Q: The target is a tRNA nuclease CdiA C-terminal domain-containing protein from Candidatus Saccharibacteria.

Target sequence: MRHISYKGGMVIIPANTNPWPHEQRVAKILALAGYRVEFIPEANLKTPDIYLNRTMFEIKSPITDNPKKIIRNVKRALEKCQNVIIDSSRVKGLTDESILRTIKSKVKDLPGLKRLILINKRDQIIDITALI

Starting minibinder sequence: GIKEEEAMPLAEASSIIEELHEEFEKKPDPKTKEKFLKLIELLAKLAENERFKKKYERYIESVKEVNNPEELKFLMEDFLDFLEDIIYFLLNQ

A: Every structure and outcome discussed here is a computational prediction rather than a measurement.

Q: What does Y59R/E71R do to the binder?

A: Predicted binding is essentially unchanged, and the parent sequence stays. In helix 3, Arg59 keeps the tyrosine's contact with target Leu45 and adds a salt bridge to target Glu42. However, binder Lys55 loses its own bridge to Glu42, so one partner may simply replace another. In helix 4, Glu71 only grazes target Lys46, and Arg71 finds no lasting partner.

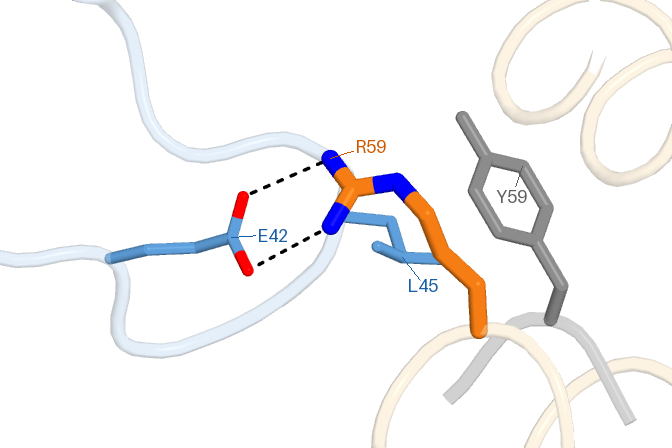
Y59R beside target Glu42 and Leu45, with the old side chain in gray, the new one in orange and target residues in blue. Throughout, dashed lines are the polar contacts of just the one model drawn; some don't hold up in repeat predictions, and the text doesn't count them.

Q: How does K38E, in helix 2, fare?

A: It ranks higher and becomes the parent sequence. Neither lysine nor glutamate here makes steady contact with the target, so the contacts offer no explanation. A more negative binder might suit the target's many basic residues, but that is conjecture.

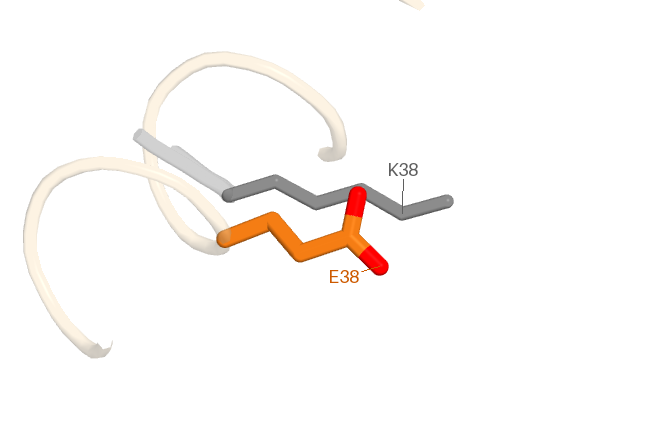
K38E, with no target residue near enough to be drawn.

Q: What about D78S/D85N, both in helix 4?

A: The mutant ranks about level with the parent sequence and is not kept. Ser78 gives up the aspartate's salt bridge to target Lys80. Asn85 still lies against target Trp20, also touches His22, and replaces the salt bridge to Arg90 with a hydrogen bond. A neutral polar group seems an adequate substitute there, at least in this pairing.

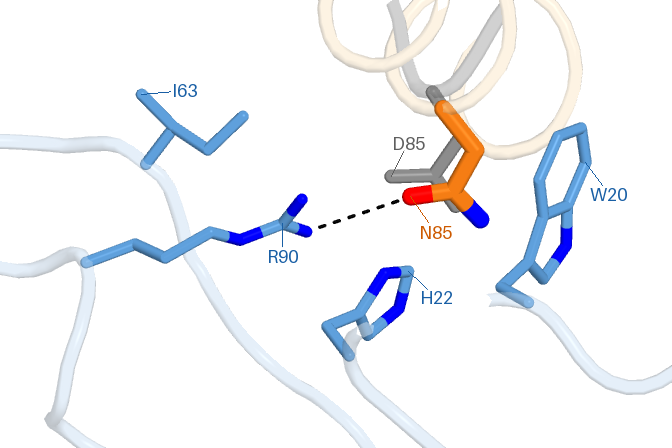
D85N with target Trp20, His22, Ile63 and Arg90.

Q: And Y88W/F89Y, further along that helix?

A: This mutant is superior by the score, and both mutations are carried forward. The partners stay the same: Trp88 rests against target Ile63 and Arg90, and Tyr89 against target Trp20 and Pro21. The larger indole may cover its patch more fully, while tyrosine preserves the aromatic ring and adds a hydroxyl. Either mutation could account for the gain.

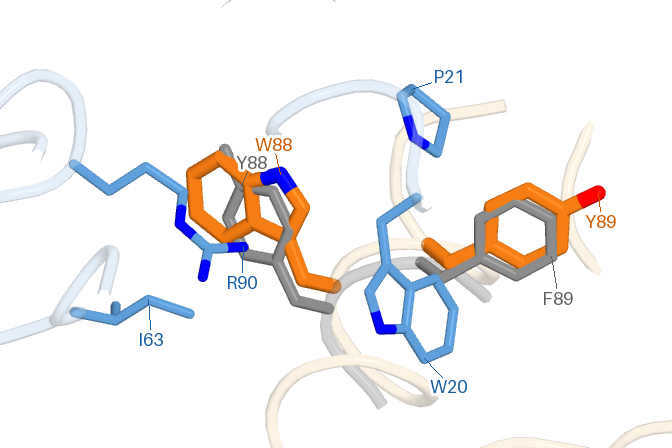
Y88W/F89Y with target Trp20, Pro21, Ile63 and Arg90.

Q: What happens with Y59G/E84I?

A: Predicted binding is greatly reduced, and the parent sequence stands. Binder Tyr59 covers target Leu45 and binder Glu84 touches target Ile63, but the mutant cannot be placed reliably, so its contacts are unknown. Glycine removes a side chain and tends to destabilize helices, which is a plausible cause, though Ile84 may contribute too.

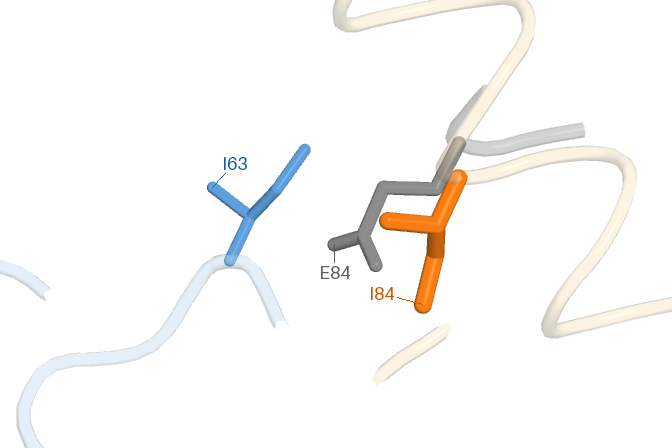
E84I near target Ile63.

Q: How does D85I compare?

A: It ranks lower and is dropped. Binder Asp85 touches target Trp20 and His22 and forms a salt bridge with Arg90, whereas isoleucine retains only the Trp20 contact. Binder Phe82 also slips off Trp20, and new hydrogen bonds from binder Tyr89 to His22 do not compensate. Given the earlier asparagine result, position 85 appears to favor a small polar group that can engage Arg90.

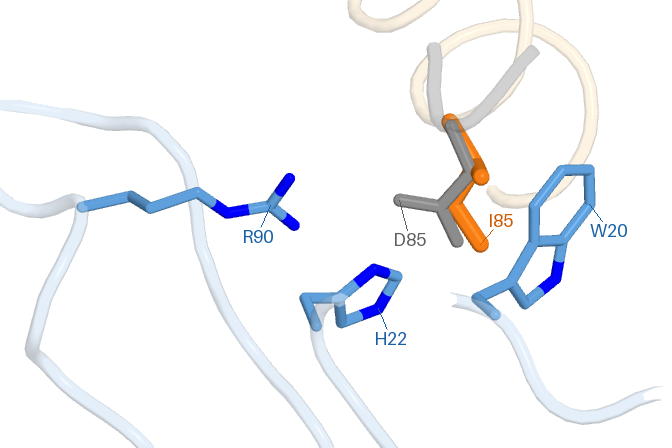
D85I with target Trp20, His22 and Arg90.

Q: What does D85V/I86W give?

A: A mutant far inferior by the score, which is not kept. Like isoleucine, Val85 keeps target Trp20 but loses His22 and Arg90. Trp86 touches Trp20 just as Ile86 does, so its extra bulk brings no new partner. Binder Lys55 also loses its packing against target Glu42 and Leu45. The missing polar group probably matters, but the two effects cannot be separated.

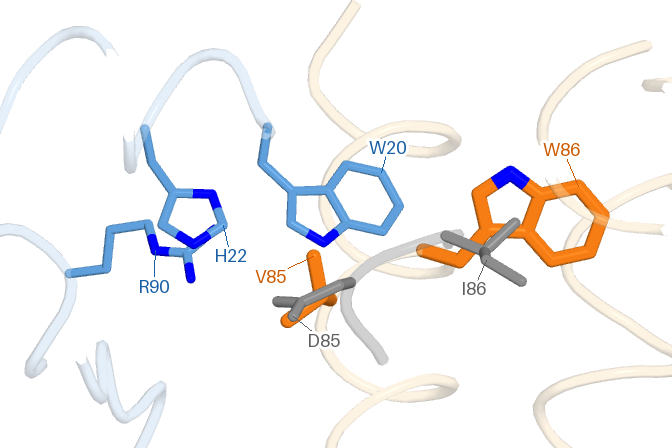
D85V/I86W with target Trp20, His22 and Arg90.

Q: What is the outcome for K55V/E77A?

A: It ranks much lower, so the parent sequence remains. Binder Lys55 lies along target Glu42 and Leu45 and pairs with the charge of Glu42, while binder Glu77 rests against target Arg76. No dependable arrangement of the mutant complex emerges. Valine lacks lysine's reach and charge, and alanine is much shorter than glutamate, so both helices may lose grip.

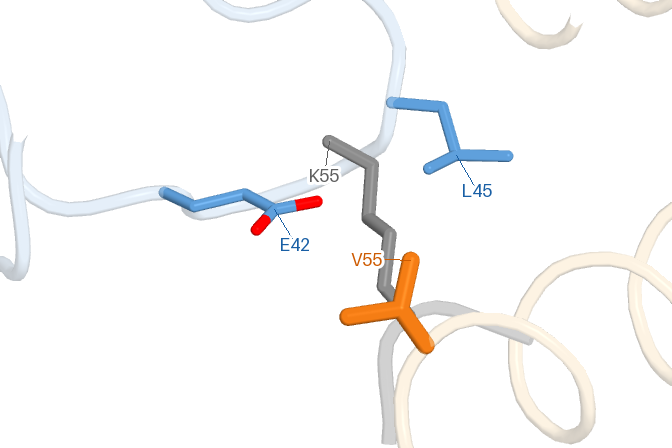
K55V with target Glu42 and Leu45.

Q: How about E71W/E84V in helix 4?

A: Predicted binding is sharply reduced, and the mutant is discarded. Trp71 gains a contact with target Lys46 that Glu71 lacks, but Val84 hardly reaches target Ile63, which Glu84 touches. These modest changes do not readily explain so large a drop. Losing negative charge, or putting a beta-branched residue in the helix, may contribute.

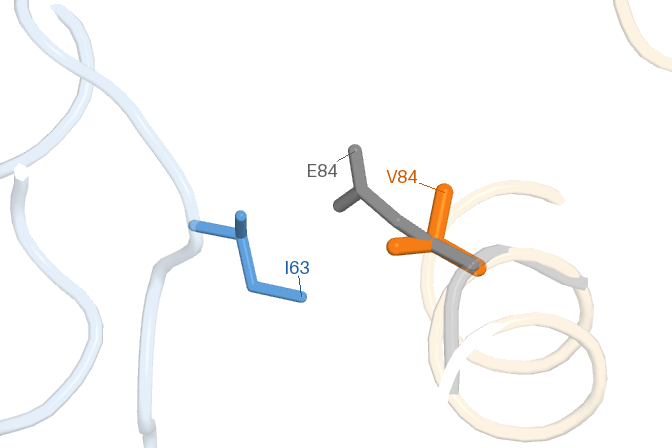
E84V near target Ile63.

Q: Where does S62D/E77L rank?

A: Lower than the parent sequence, which is retained. In helix 3, Asp62 meets target Leu45 more fully than serine does, and Leu77 touches target Arg72 as well as the original partner, Arg76. The added contact may be poorly matched, since it puts a charge against a hydrophobic leucine and a leucine among charged arginines.

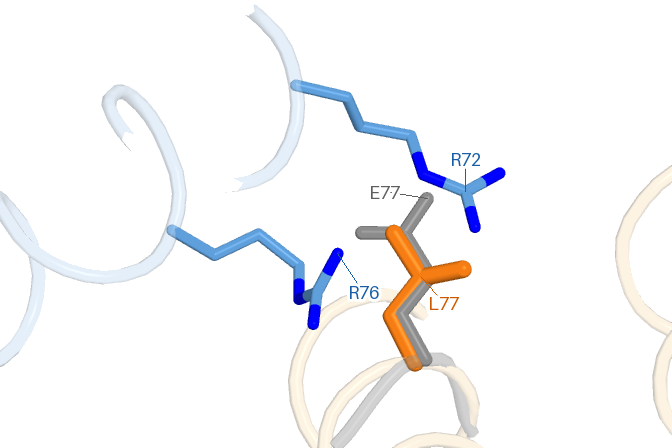
E77L with target Arg72 and Arg76.

Q: What follows from F74L/D78P?

A: The mutant is far inferior by the score and is set aside. In the parent sequence, Phe74 lies against target Lys46 and Glu79, and Asp78 bridges to target Lys60 and Lys80. The mutant's position on the target is too uncertain to read. Since serine is tolerated at 78, proline disrupting helix 4 is a likelier cause than lost charge, although losing the aromatic ring at 74 may also hurt.

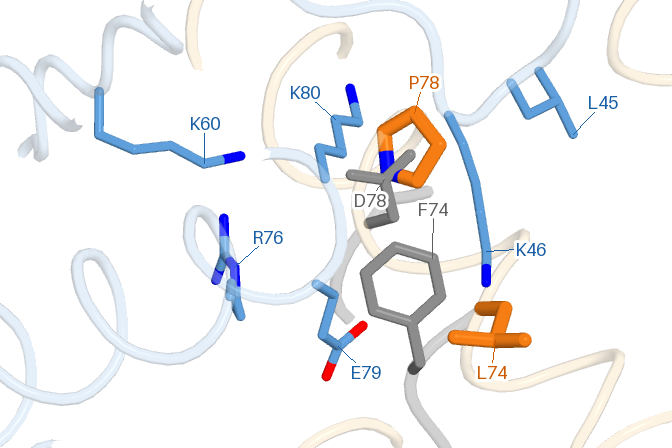
F74L/D78P with target Leu45, Lys46, Lys60, Arg76, Glu79 and Lys80.

Q: What does R58E do in helix 3?

A: It greatly reduces predicted binding and is not adopted. Binder Arg58 forms a salt bridge with target Glu42, hydrogen-bonds to its backbone, and lies against both it and Leu45. Glutamate keeps only the Leu45 contact and brings a like charge close to Glu42. Binder Lys55 loses its packing there too. This lone mutation suggests that the patch around Glu42 needs a positive partner.

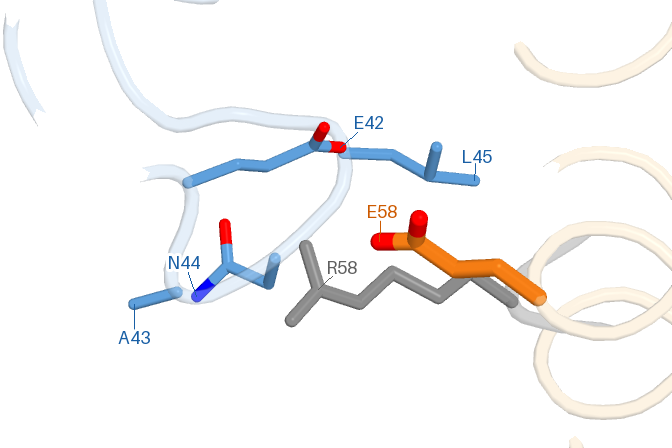
R58E with target Glu42, Ala43, Asn44 and Leu45.

Q: And K55R/D81G?

A: It ranks lower, leaving the parent sequence in place. Arg55 preserves the salt bridge to target Glu42, but loses the lysine's packing on Glu42 and Leu45 and approaches the like-charged target Lys80. Gly81 gives up the aspartate's bridge to target Arg76 and may loosen helix 4. Either change could be responsible.

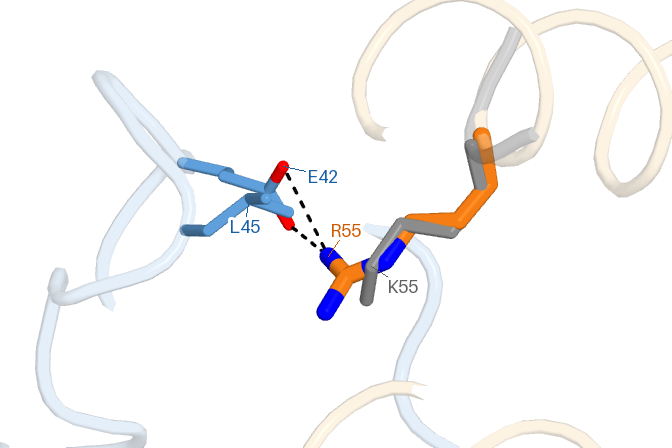
K55R with target Glu42 and Leu45.

Q: How does R51Q/D78E turn out?

A: Predicted binding is improved, and this mutant becomes the parent sequence. In helix 3, Gln51 only brushes target Asn18, losing the arginine's hydrogen bond. Glu78 keeps the aspartate's bridges to target Lys60 and Lys80 and also reaches Arg76, packing against it and pairing with its charge. That reach plausibly outweighs a close approach to target Glu58, although neither mutation is assessed alone.

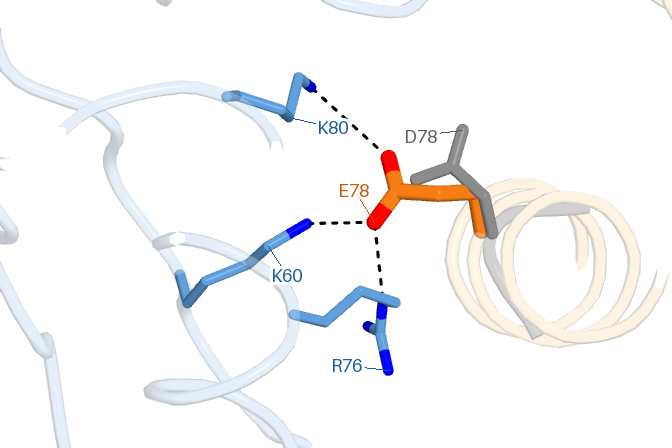
D78E with target Lys60, Arg76 and Lys80.

Q: What about L10A/L42F, in helices 1 and 2?

A: The mutant is inferior by the score and goes no further. Neither position contacts the target steadily, before or after, though binder Asp85 loses touch with target His22. Altered packing within the binder could be the cause, but the interface says little about it.

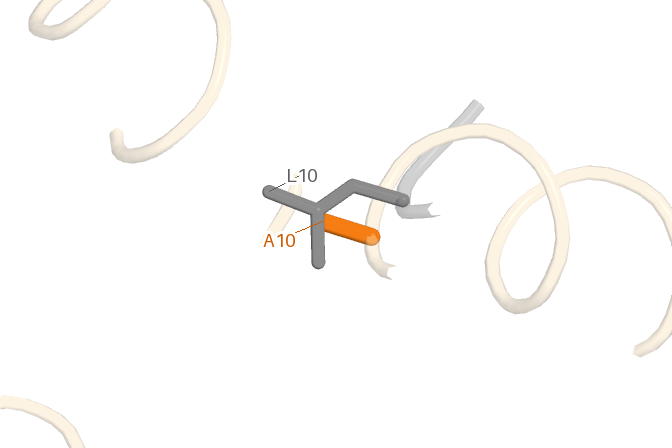
L10A, with no target residue within drawing range.

Q: What is the effect of D29F/E77G?

A: Predicted binding is about the same, so the parent sequence is kept. Binder position 29 sits in a loop and has no steady target partner either way. Gly77 loses the glutamate's packing and salt bridge with target Arg76 but hydrogen-bonds to it through the backbone, while binder Asp81 gains a bridge to target Lys60. The side chain at 77 thus looks dispensable here, perhaps because Glu78 now also engages Arg76.

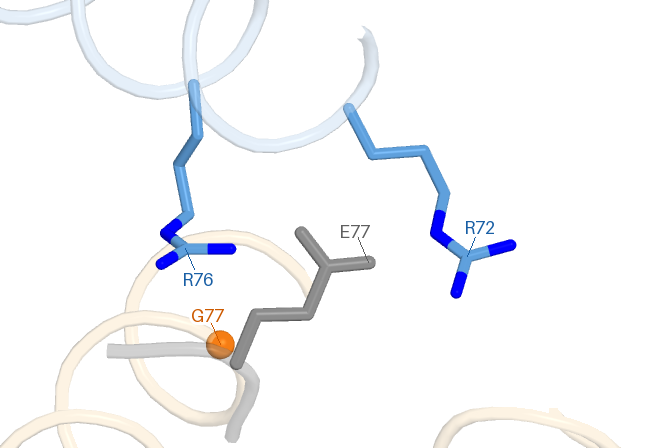
E77G with target Arg72 and Arg76.

Q: How does F74W/D85Y fare?

A: It ranks far lower and is not carried forward. Trp74 keeps the phenylalanine's contacts with target Lys46, Arg76, Glu79 and Lys80 and adds a hydrogen bond to the Arg76 backbone. Tyr85 stays on target Trp20 and His22 but exchanges the Arg90 salt bridge for a hydrogen bond to the backbone of target Ser61. Losing Arg90 again accompanies a decline, although the bulk of either ring could also matter.

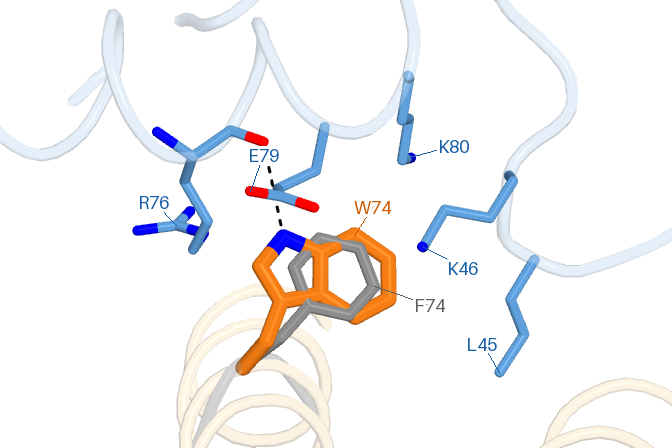
F74W with target Leu45, Lys46, Arg76, Glu79 and Lys80.

Q: What happens with R58M/E78I?

A: Predicted binding is strongly reduced, and the parent sequence holds. Met58 still lies against target Glu42, Asn44 and Leu45, but lacks the arginine's salt bridge and hydrogen bond. Ile78 loses the bridges to target Lys60, Arg76 and Lys80 and merely skims Leu45. Hydrophobic side chains apparently cannot replace both charges, though the share of each is unknown.

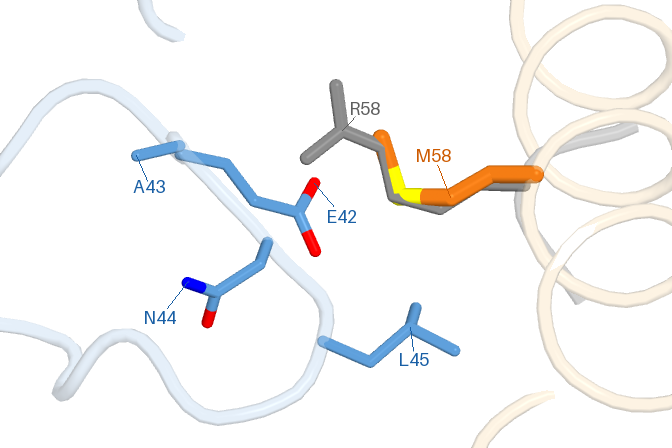
R58M with target Glu42, Ala43, Asn44 and Leu45.

Q: Which design is best overall?

A: The one combining K38E, Y88W/F89Y and R51Q/D78E. It ranks far higher than the start, and its interface is predicted with confidence.

Final sequence: GIKEEEAMPLAEASSIIEELHEEFEKKPDPKTKEKFLELIELLAKLAENEQFKKKYERYIESVKEVNNPEELKFLMEEFLDFLEDIIWYLLNQ

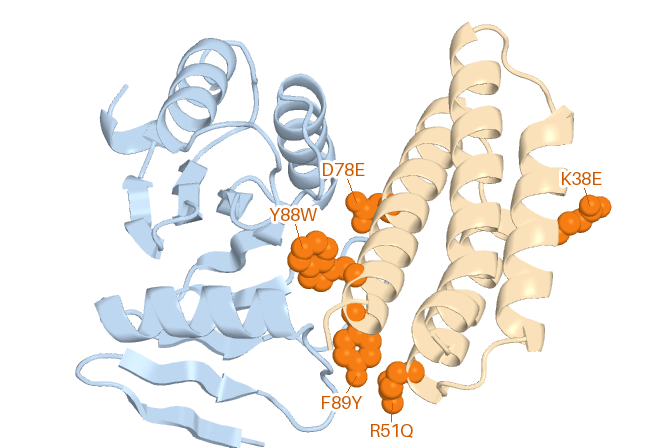
The final complex, with the target in pale blue, the binder in pale orange and side chains that differ from the start as orange spheres.

Q: What does this target want from a binder?

A: The predictions favor matched charges and aromatic cover, supplied by helices 3 and 4. Around target Glu42 and Leu45, they favor long positive side chains, binder Arg58 and Lys55, with tyrosine or arginine at 59. Facing target Lys60, Arg76 and Lys80, they favor acids, with Glu78 and Asp81 beside Phe74, while Glu77 appears less essential.

Target Trp20 is surrounded by binder Phe52, Phe82, Ile86 and Tyr89, and binder Trp88 covers target Ile63 and Arg90. Position 85 does best with a small polar residue that reaches Arg90, aspartate or apparently asparagine. Away from the interface, glutamate is preferred over lysine at 38.

The clearest things to avoid are a negative charge at 58 and isoleucine at 85. Paired mutations also caution against valine or tyrosine at 85, beta-branched residues at 84, glycine at 59, proline in helix 4 and disturbing Leu10 and Leu42 together. Extra contact alone does not ensure better predicted binding, especially when it costs a well-placed charge.